# Fitting a nanobody to a mixed surface on a nucleotidyltransferase

A site that combines an exposed tryptophan, a nonpolar helix face and several carboxylates poses a chemical problem: a binder must cover the greasy groups while leaving the charged ones with water or a partner. Here the site belongs to a nucleotidyltransferase from Cyanobacteriota, and the binder is a nanobody (VHH). All structures and binding effects below come from computation, not measurement.

Target sequence: MKLKDELQQRRDEILAVAQQHGAFNVRIFGSVARGEEREDSDIDFLIDYDLAKISSWFPVGLIQDLEQLLNRKVDVVTTKSLHYFIRDKVIAEAIEL

Starting nanobody: QWQLVESGGGLVQAGGSLRLSCTASGFTVSTNDMAWYRQTAGNEREWVAFILSNGRIYYAKSVKGRFTISRDNAKNTVYLQMNSLKPEDTAVYYCATLSEEPGEEPVIHWGQGTPVTVSS

Modelled complex:
Amino acid sequence: MKLKDELQQRRDEILAVAQQHGAFNVRIFGSVARGEEREDSDIDFLIDYDLAKISSWFPVGLIQDLEQLLNRKVDVVTTKSLHYFIRDKVIAEAIEL
Amino acid sequence: QWQLVESGGGLVQAGGSLRLSCTASGFTVSTNDMAWYRQTAGNEREWVAFILSNGRIYYAKSVKGRFTISRDNAKNTVYLQMNSLKPEDTAVYYCATLSEEPGEEPVIHWGQGTPVTVSS
């Protein structure tokens, strides 16, 4: 089973952690979204957030909690932080959880 | 009182390097989480790099492999080494730390910022 399918099976847990940190619209992108992950690949999450609800060290607290949940390295990128040059590519490959 | 003073910003050509410094007073960088953020005009501050008190380091995906956060405990200073700079790295860079006391709400302490401009 590909990692993206495993993540879909755990979507409720992932979304609950994201919500605790003020994050929503949780998507995956990068090698995992393309089905090209290696055993040591990070899981790349693309998210939006509510500034009024984010945690103190956003998004590091979210990264830490997702790494603990998934037992694998995690990156978190916000849609607003995507450079315009790569934004279309990242959004096009992103898979909604 | 906790203070953070950034330095090292300036104008640099694309592909160049800069080293930012953040000197702390009132607390010890080795026992506190330290972070670099950056902000472009009209946008929210975005995280760049964290070095946690336990030594764990995190980078934003956009800078991973190009930027390195480090600390010098003897100088009570945190650094951000920025290599292979791109015009999109242009921002005001802020050093930050979090004070978390039992029974108190956490407070983020910010420096004044150091502007970095990367020309093409």

Numbering is sequential along each chain, not by an antibody scheme. Residues belong to the binder unless labelled as the target's. Each candidate is built on and compared with the incumbent, the best design so far.

## Candidate 1: p.Asp33Met and p.Phe50Val

Asp33, in the first binding loop (CDR1), hydrogen-bonds to and rests against target Trp57, while Phe50 in CDR2 touches target Trp57 and Val60. When it comes to this pair, predicted binding gets far worse, and the incumbent stays. No reliable binding geometry emerges. Losing either the hydrogen bond or the aromatic surface could be responsible.

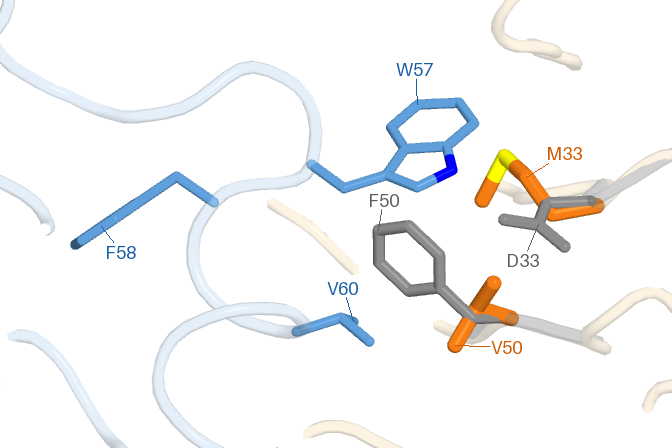
Substitutions p.Asp33Met and p.Phe50Val are overlaid on the incumbent's pose, with old side chains gray, new ones orange, and target Trp57, Phe58 and Val60 blue. Only one of the repeated predictions is pictured each time, with dashes for its possible hydrogen bonds; some don't hold up in repeat predictions, and the text doesn't count them.

## Candidate 2: p.Phe50Tyr and p.Thr97Ala

Phe50 gains a hydroxyl on the ring that meets target Trp57 and Val60, and Thr97 in CDR3, which grazes that tryptophan, is shortened. Owing to these substitutions, the modelled complex weakens greatly, and neither is kept. The binder cannot be placed with confidence. Burying a hydroxyl may be costly, although p.Thr97Ala could also contribute.

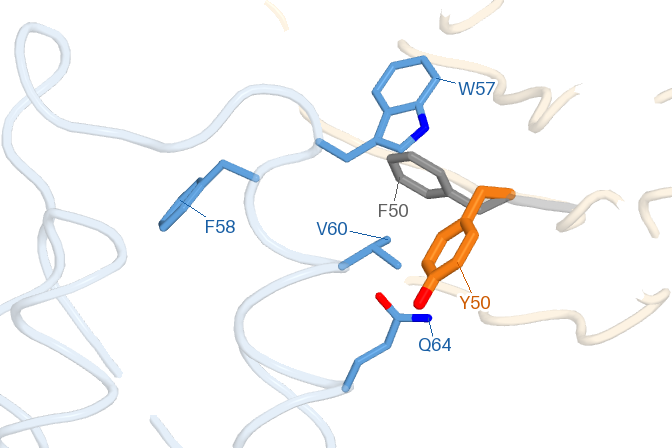
Substitution p.Phe50Tyr is overlaid on the incumbent's pose near target Trp57, Phe58, Val60 and Gln64.

## Candidate 3: p.Ala96Arg and p.Ile108Gly

In CDR3, Ala96 touches target Trp57, and Ile108 touches target Ser56 and Trp57. In this variant, predicted recognition of the target is about the same, so the incumbent stays. Arg96 only brushes target Ser56, Gly108 makes no lasting contact, and framework Tyr37 loses its packing against target Trp57. The contacts do not explain why these losses cost so little.

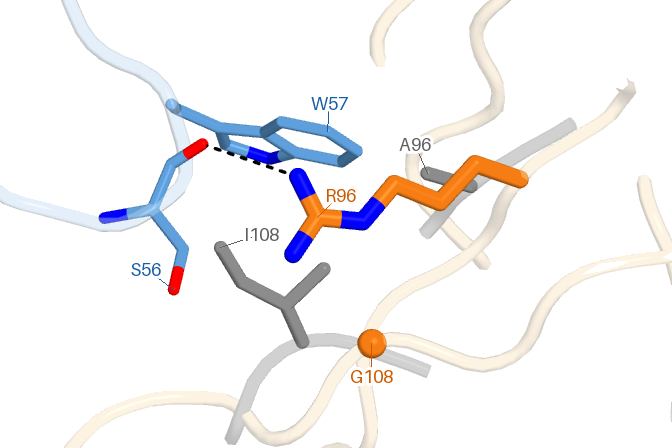
Substitutions p.Ala96Arg and p.Ile108Gly appear beside target Ser56 and Trp57.

## Candidate 4: p.Asp33Gly and p.Phe50Tyr

Asp33 gives up the side chain that bonds to target Trp57, and Phe50, against target Trp57 and Val60, again becomes tyrosine. Benchmarked against the incumbent, the variant ranks far lower for predicted binding and is dropped. Its placement is uncertain. Both candidates with Tyr50 fare badly, which casts suspicion on the hydroxyl without isolating it.

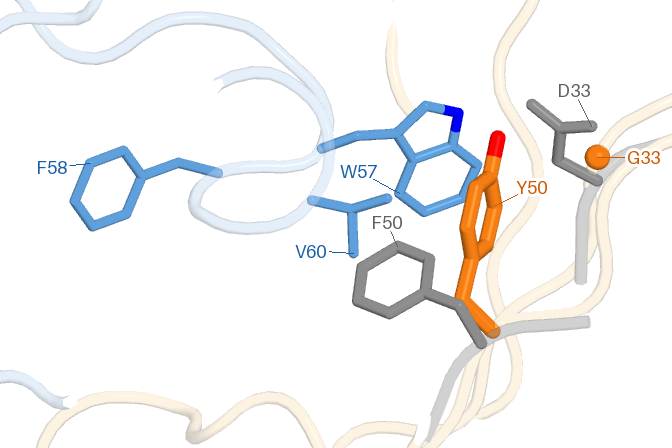
Substitutions p.Asp33Gly and p.Phe50Tyr appear with target Trp57, Phe58 and Val60.

## Candidate 5: p.Leu98Arg

Leu98 in CDR3 lies against target Ser56 and Trp57. Within the binder, the change to arginine increases predicted affinity, and this candidate becomes the incumbent. Arg98 keeps the tryptophan contact and adds a hydrogen bond to target Ser56. The gain may reflect that bond or a cation–π interaction, the attraction between a positive charge and an aromatic face.

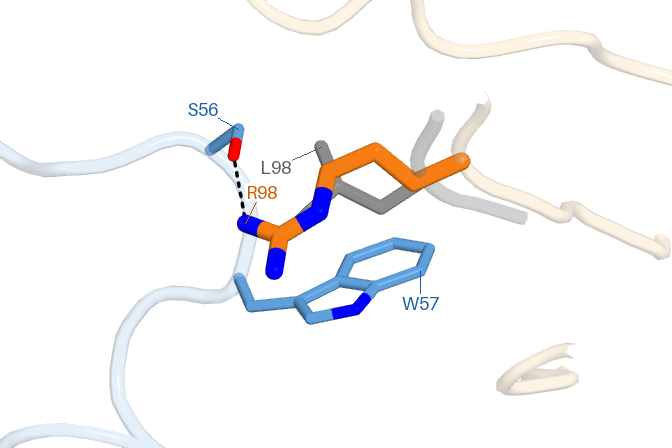
Substitution p.Leu98Arg appears beside target Ser56 and Trp57.

## Candidate 6: p.Asp33Ile and p.Arg56Lys

Asp33 bonds to target Trp57, and Arg56 in CDR2 forms a salt bridge with target Glu67. As for replacing both, computed binding gets far worse, and the incumbent stands. No dependable complex is found. Lysine retains the positive charge, so isoleucine seems the likelier cause, but their effects cannot be separated.

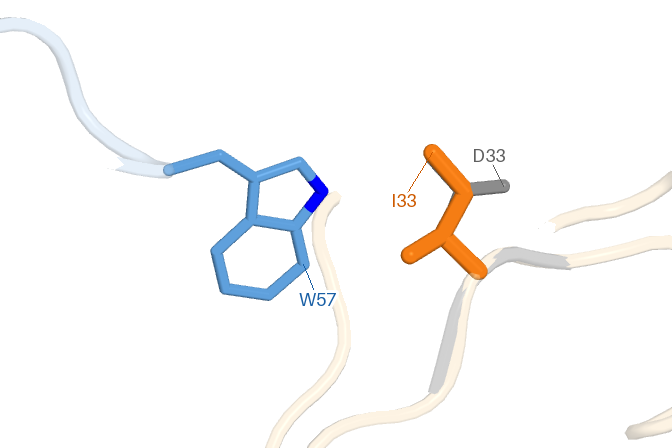
Substitution p.Asp33Ile is overlaid on the incumbent's pose beside target Trp57.

## Candidate 7: p.Tyr58Val

In the incumbent, Tyr58 of CDR2 covers target Val60, Ile63 and Gln64, hydrogen-bonding to the last. Owing to this substitution alone, the predicted complex weakens sharply, and tyrosine stays. The variant has no trustworthy pose. Valine is short and branches close to the backbone, so either lost reach or an awkward shape could matter beside this helix.

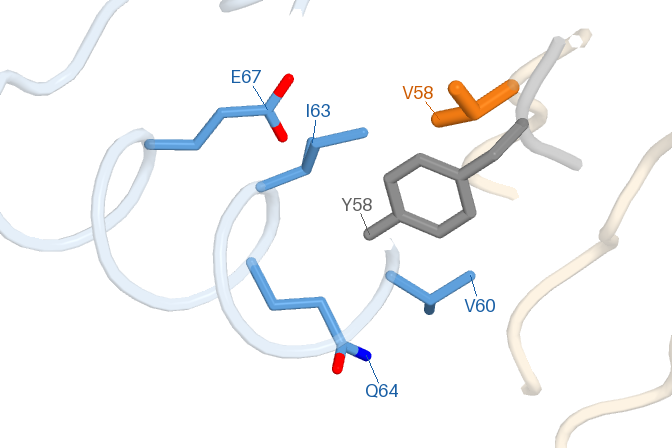
Substitution p.Tyr58Val appears with target Val60, Ile63, Gln64 and Glu67.

## Candidate 8: p.Phe50Trp and p.Arg98Glu

Phe50 contacts target Trp57 and Val60, while Arg98 engages target Ser56 and Trp57. In the double variant, modelled recognition is far poorer, and both substitutions are discarded. The new contacts cannot be reliably assigned. A larger ring may crowd the interface, and a negative charge may suit the tryptophan's electron-rich face poorly.

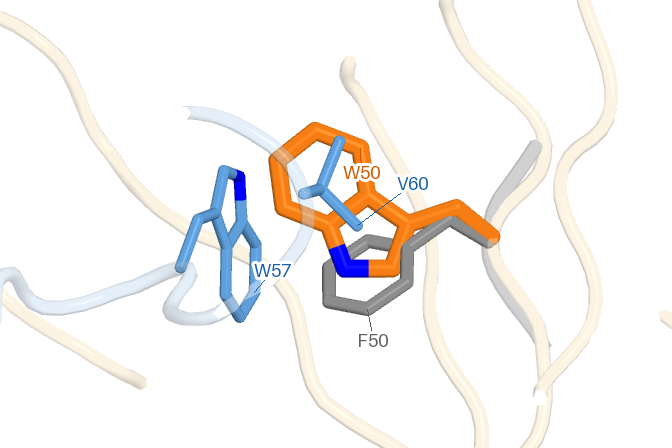
Substitution p.Phe50Trp is overlaid on the incumbent's pose near target Trp57 and Val60.

## Candidate 9: p.Tyr58Asn and p.Ala96Phe

Tyr58, against target Val60, Ile63 and Gln64, becomes smaller, while Ala96, against target Trp57, becomes larger. Compared with the incumbent, this candidate ranks far lower for predicted binding and is set aside. No convincing arrangement emerges. Lost helix contact or a rigid ring crowding the tryptophan could account for this.

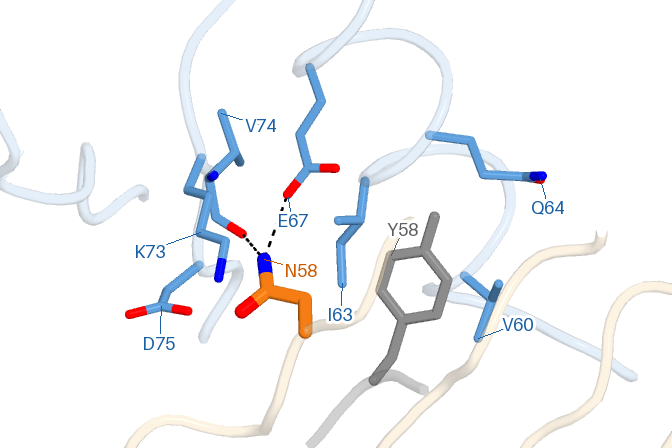
Substitution p.Tyr58Asn appears among target residues including Val60, Ile63, Gln64 and Glu67.

## Candidate 10: p.Tyr58Thr and p.Ala96Phe

Threonine now replaces Tyr58 on the target helix, and phenylalanine again replaces Ala96 beside target Trp57. Together, the changes greatly decrease expected affinity, and the incumbent remains. The geometry is again unresolved. The shared Phe96 may be at fault, but threonine also branches like valine, which is damaging by itself at position 58.

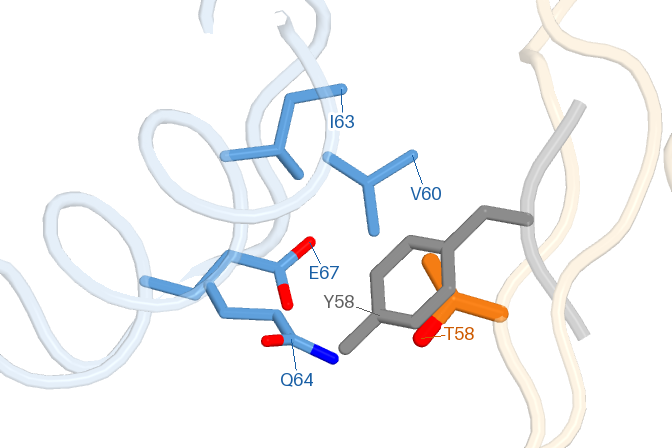
Substitution p.Tyr58Thr appears with target Val60, Ile63, Gln64 and Glu67.

## Candidate 11: p.Arg98Lys

Arg98 hydrogen-bonds to target Ser56 and leans on target Trp57. When it comes to lysine here, predicted binding stays about where it is, and arginine is retained. Lys98 touches the tryptophan without bonding to the serine. This suggests that a long, positively charged side chain matters more than that hydrogen bond.

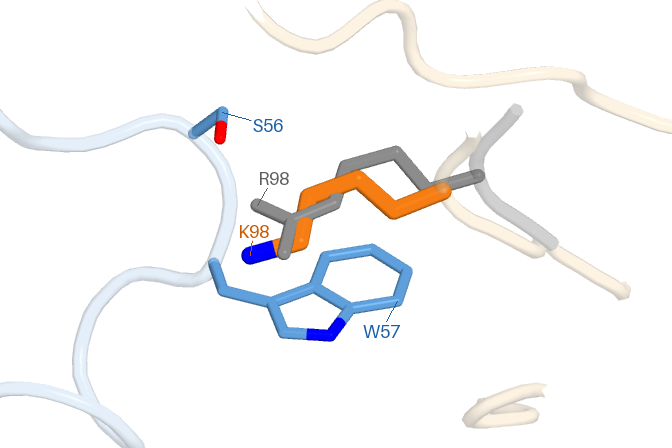
Substitution p.Arg98Lys appears beside target Ser56 and Trp57.

## Candidate 12: p.Arg98Phe

An uncharged ring replaces Arg98 next to target Ser56 and Trp57. Owing to this substitution, the computed complex weakens greatly, so arginine stays. The binder finds no well-defined position. Since leucine, arginine and lysine are all accommodated, a rigid ring probably fits poorly, in addition to lacking the charge.

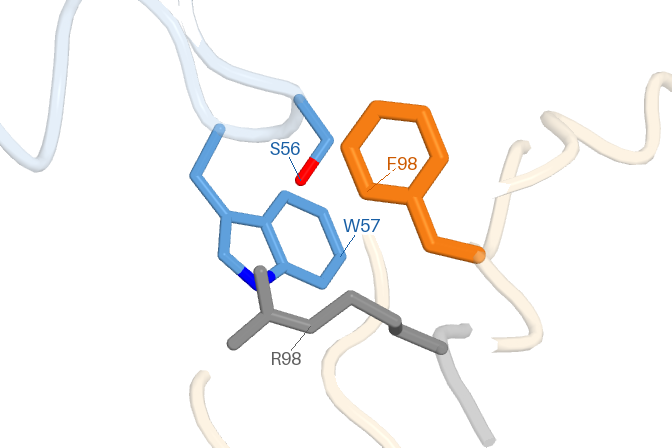
Substitution p.Arg98Phe appears beside target Ser56 and Trp57.

## Candidate 13: p.Tyr58Arg and p.Thr97Val

Tyr58 covers target Val60, Ile63 and Gln64, whereas Thr97 only skims target Trp57. In this variant, predicted recognition is better, and both substitutions enter the incumbent.

Arg58 reaches target Glu67 and Lys73, forming a salt bridge with the glutamate, while Val97 remains peripheral. Tyr37 gains hydrogen bonds to the backbone of target Trp57 and Phe58. Phe50 picks up target Ile63, and both it and Asp33 leave target Trp57. The salt bridge and this reseating plausibly repay the loss of tyrosine, though neither substitution is tested alone.

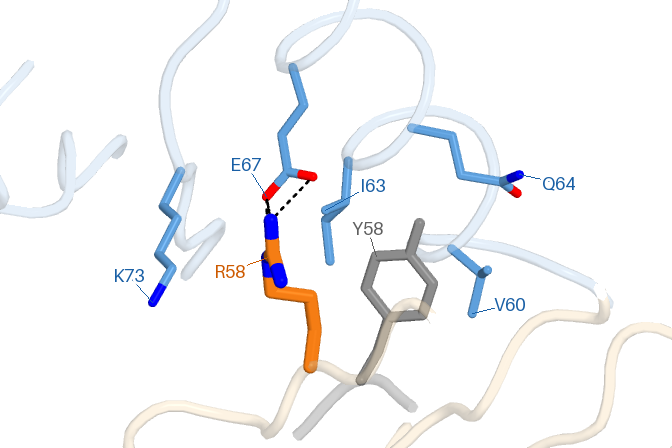
Substitution p.Tyr58Arg appears with target Val60, Ile63, Gln64, Glu67 and Lys73.

## Candidate 14: p.Arg58Ala and p.Ile108Thr

Arg58 pairs with target Glu67 and touches target Lys73, and Ile108 rests on target Trp57. Benchmarked against the incumbent, this candidate ranks higher for predicted binding and replaces it.

Ala58 has no persistent contact, while Thr108 keeps the tryptophan contact and hydrogen-bonds to target Ser56. Asp33 now bonds to target Gln64, and Arg56 meets target Lys73 despite their like charges. Threonine may suit this spot by offering both a methyl and a hydroxyl, but the credit belongs to the pair. In this setting, position 58 apparently needs no long side chain.

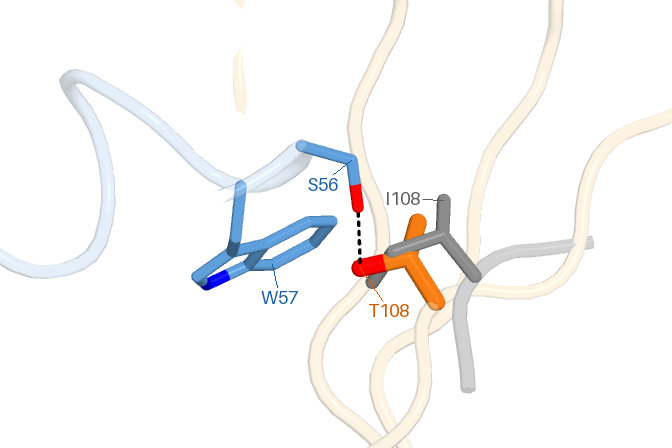
Substitution p.Ile108Thr appears beside target Ser56 and Trp57.

## Candidate 15: p.Val97Thr

Val97, in marginal contact with target Trp57, reverts to threonine. The change leaves predicted affinity essentially unaltered, and valine is kept. Thr97 is just as peripheral, which suggests that the gain in candidate 13 comes mainly from position 58.

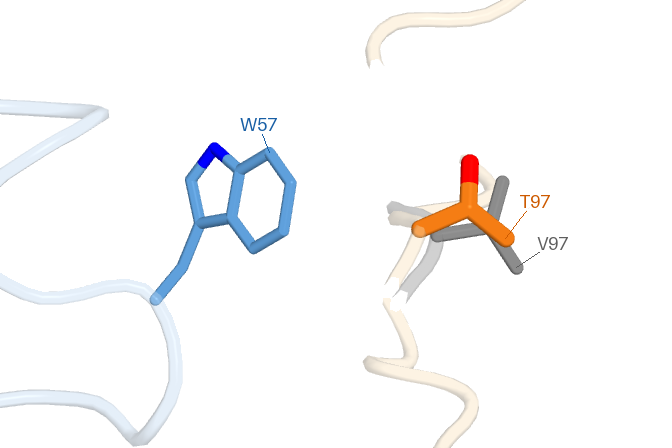
Substitution p.Val97Thr appears near target Trp57.

## Candidate 16: p.Met34Tyr

Met34 in CDR1 scarcely reaches target Trp57. With tyrosine here, modelled binding gets worse, and methionine stays. Tyr34 makes similarly little contact, and Asp33 regains packing against the tryptophan, but Thr108 loses its hydrogen bond to target Ser56. This position usually points into a nanobody's core, so extra bulk may disturb the loops indirectly.

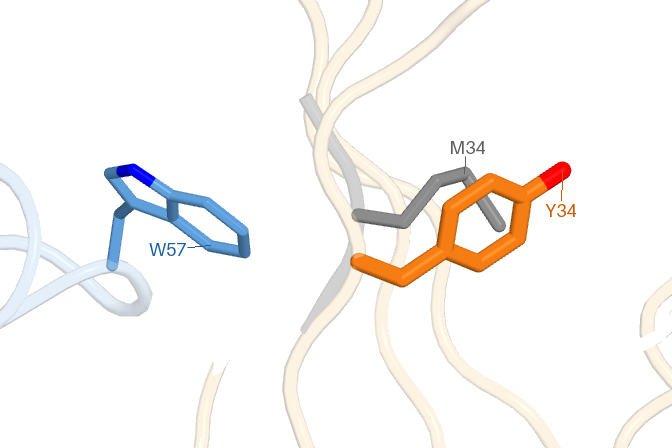
Substitution p.Met34Tyr appears near target Trp57.

## Candidate 17: p.Asp33Ser and p.Arg98Ile

In the incumbent, Asp33 bonds to target Gln64, and Arg98 lies on target Trp57. Owing to these substitutions, the predicted complex weakens severely, and neither is adopted. No pose is credible enough to interpret. Removing the flexible cation is a plausible cause, as is shortening the glutamine's partner.

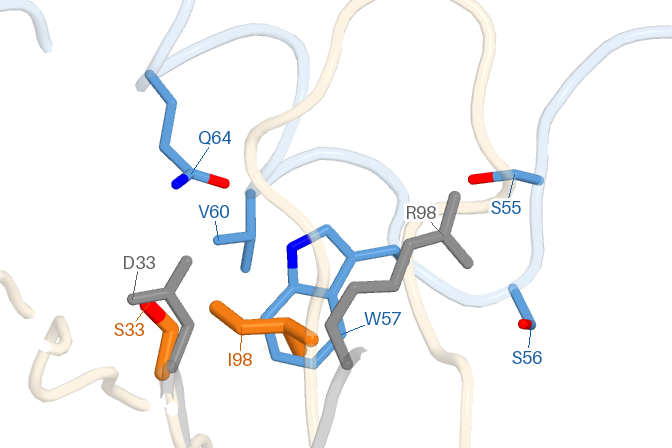
Substitutions p.Asp33Ser and p.Arg98Ile are overlaid on the incumbent's pose near target Ser56, Trp57, Val60 and Gln64.

## The resulting design

Candidate 14 is the best overall, with a confidently modelled interface and far better predicted binding than the start. It carries p.Tyr58Ala, p.Thr97Val, p.Leu98Arg and p.Ile108Thr.

Final sequence: QWQLVESGGGLVQAGGSLRLSCTASGFTVSTNDMAWYRQTAGNEREWVAFILSNGRIAYAKSVKGRFTISRDNAKNTVYLQMNSLKPEDTAVYYCAVRSEEPGEEPVTHWGQGTPVTVSS

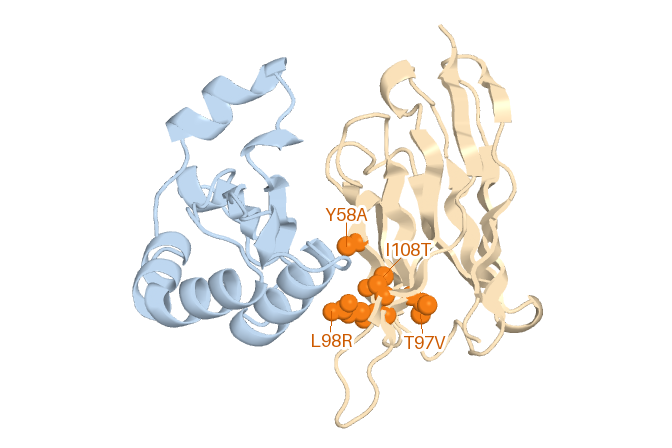
The whole final complex shows the target in pale blue and the binder in pale orange, with side chains that differ from the start as orange spheres.

## What this target wants from a binder

The predictions favor surrounding target Trp57 with both packing and polar groups. The clearest preference is for a flexible cation, arginine or lysine, at position 98. Ala35, Tyr37 and Thr108 complete the enclosure, with Tyr37 bonding to the target backbone and Thr108 to target Ser56.

Along the target helix, the favored design places aromatic Trp47 and Phe50 against target Val60 and Ile63, Asp33 at target Gln64, and Arg56 at target Glu67. In the framework, Lys61 pairs with target Asp44 and Asp75, Lys64 pairs with target Asp42, and Glu44 bonds to target Tyr49, although no candidate tests these contacts.

Position 97 accepts valine or threonine, and position 58 accepts arginine or alanine in the combinations tried. The predictions disfavor valine at 58, phenylalanine at 98 and tyrosine at 34. They also favor keeping Asp33 and Phe50 and avoiding phenylalanine at 96, though that evidence comes entirely from paired substitutions.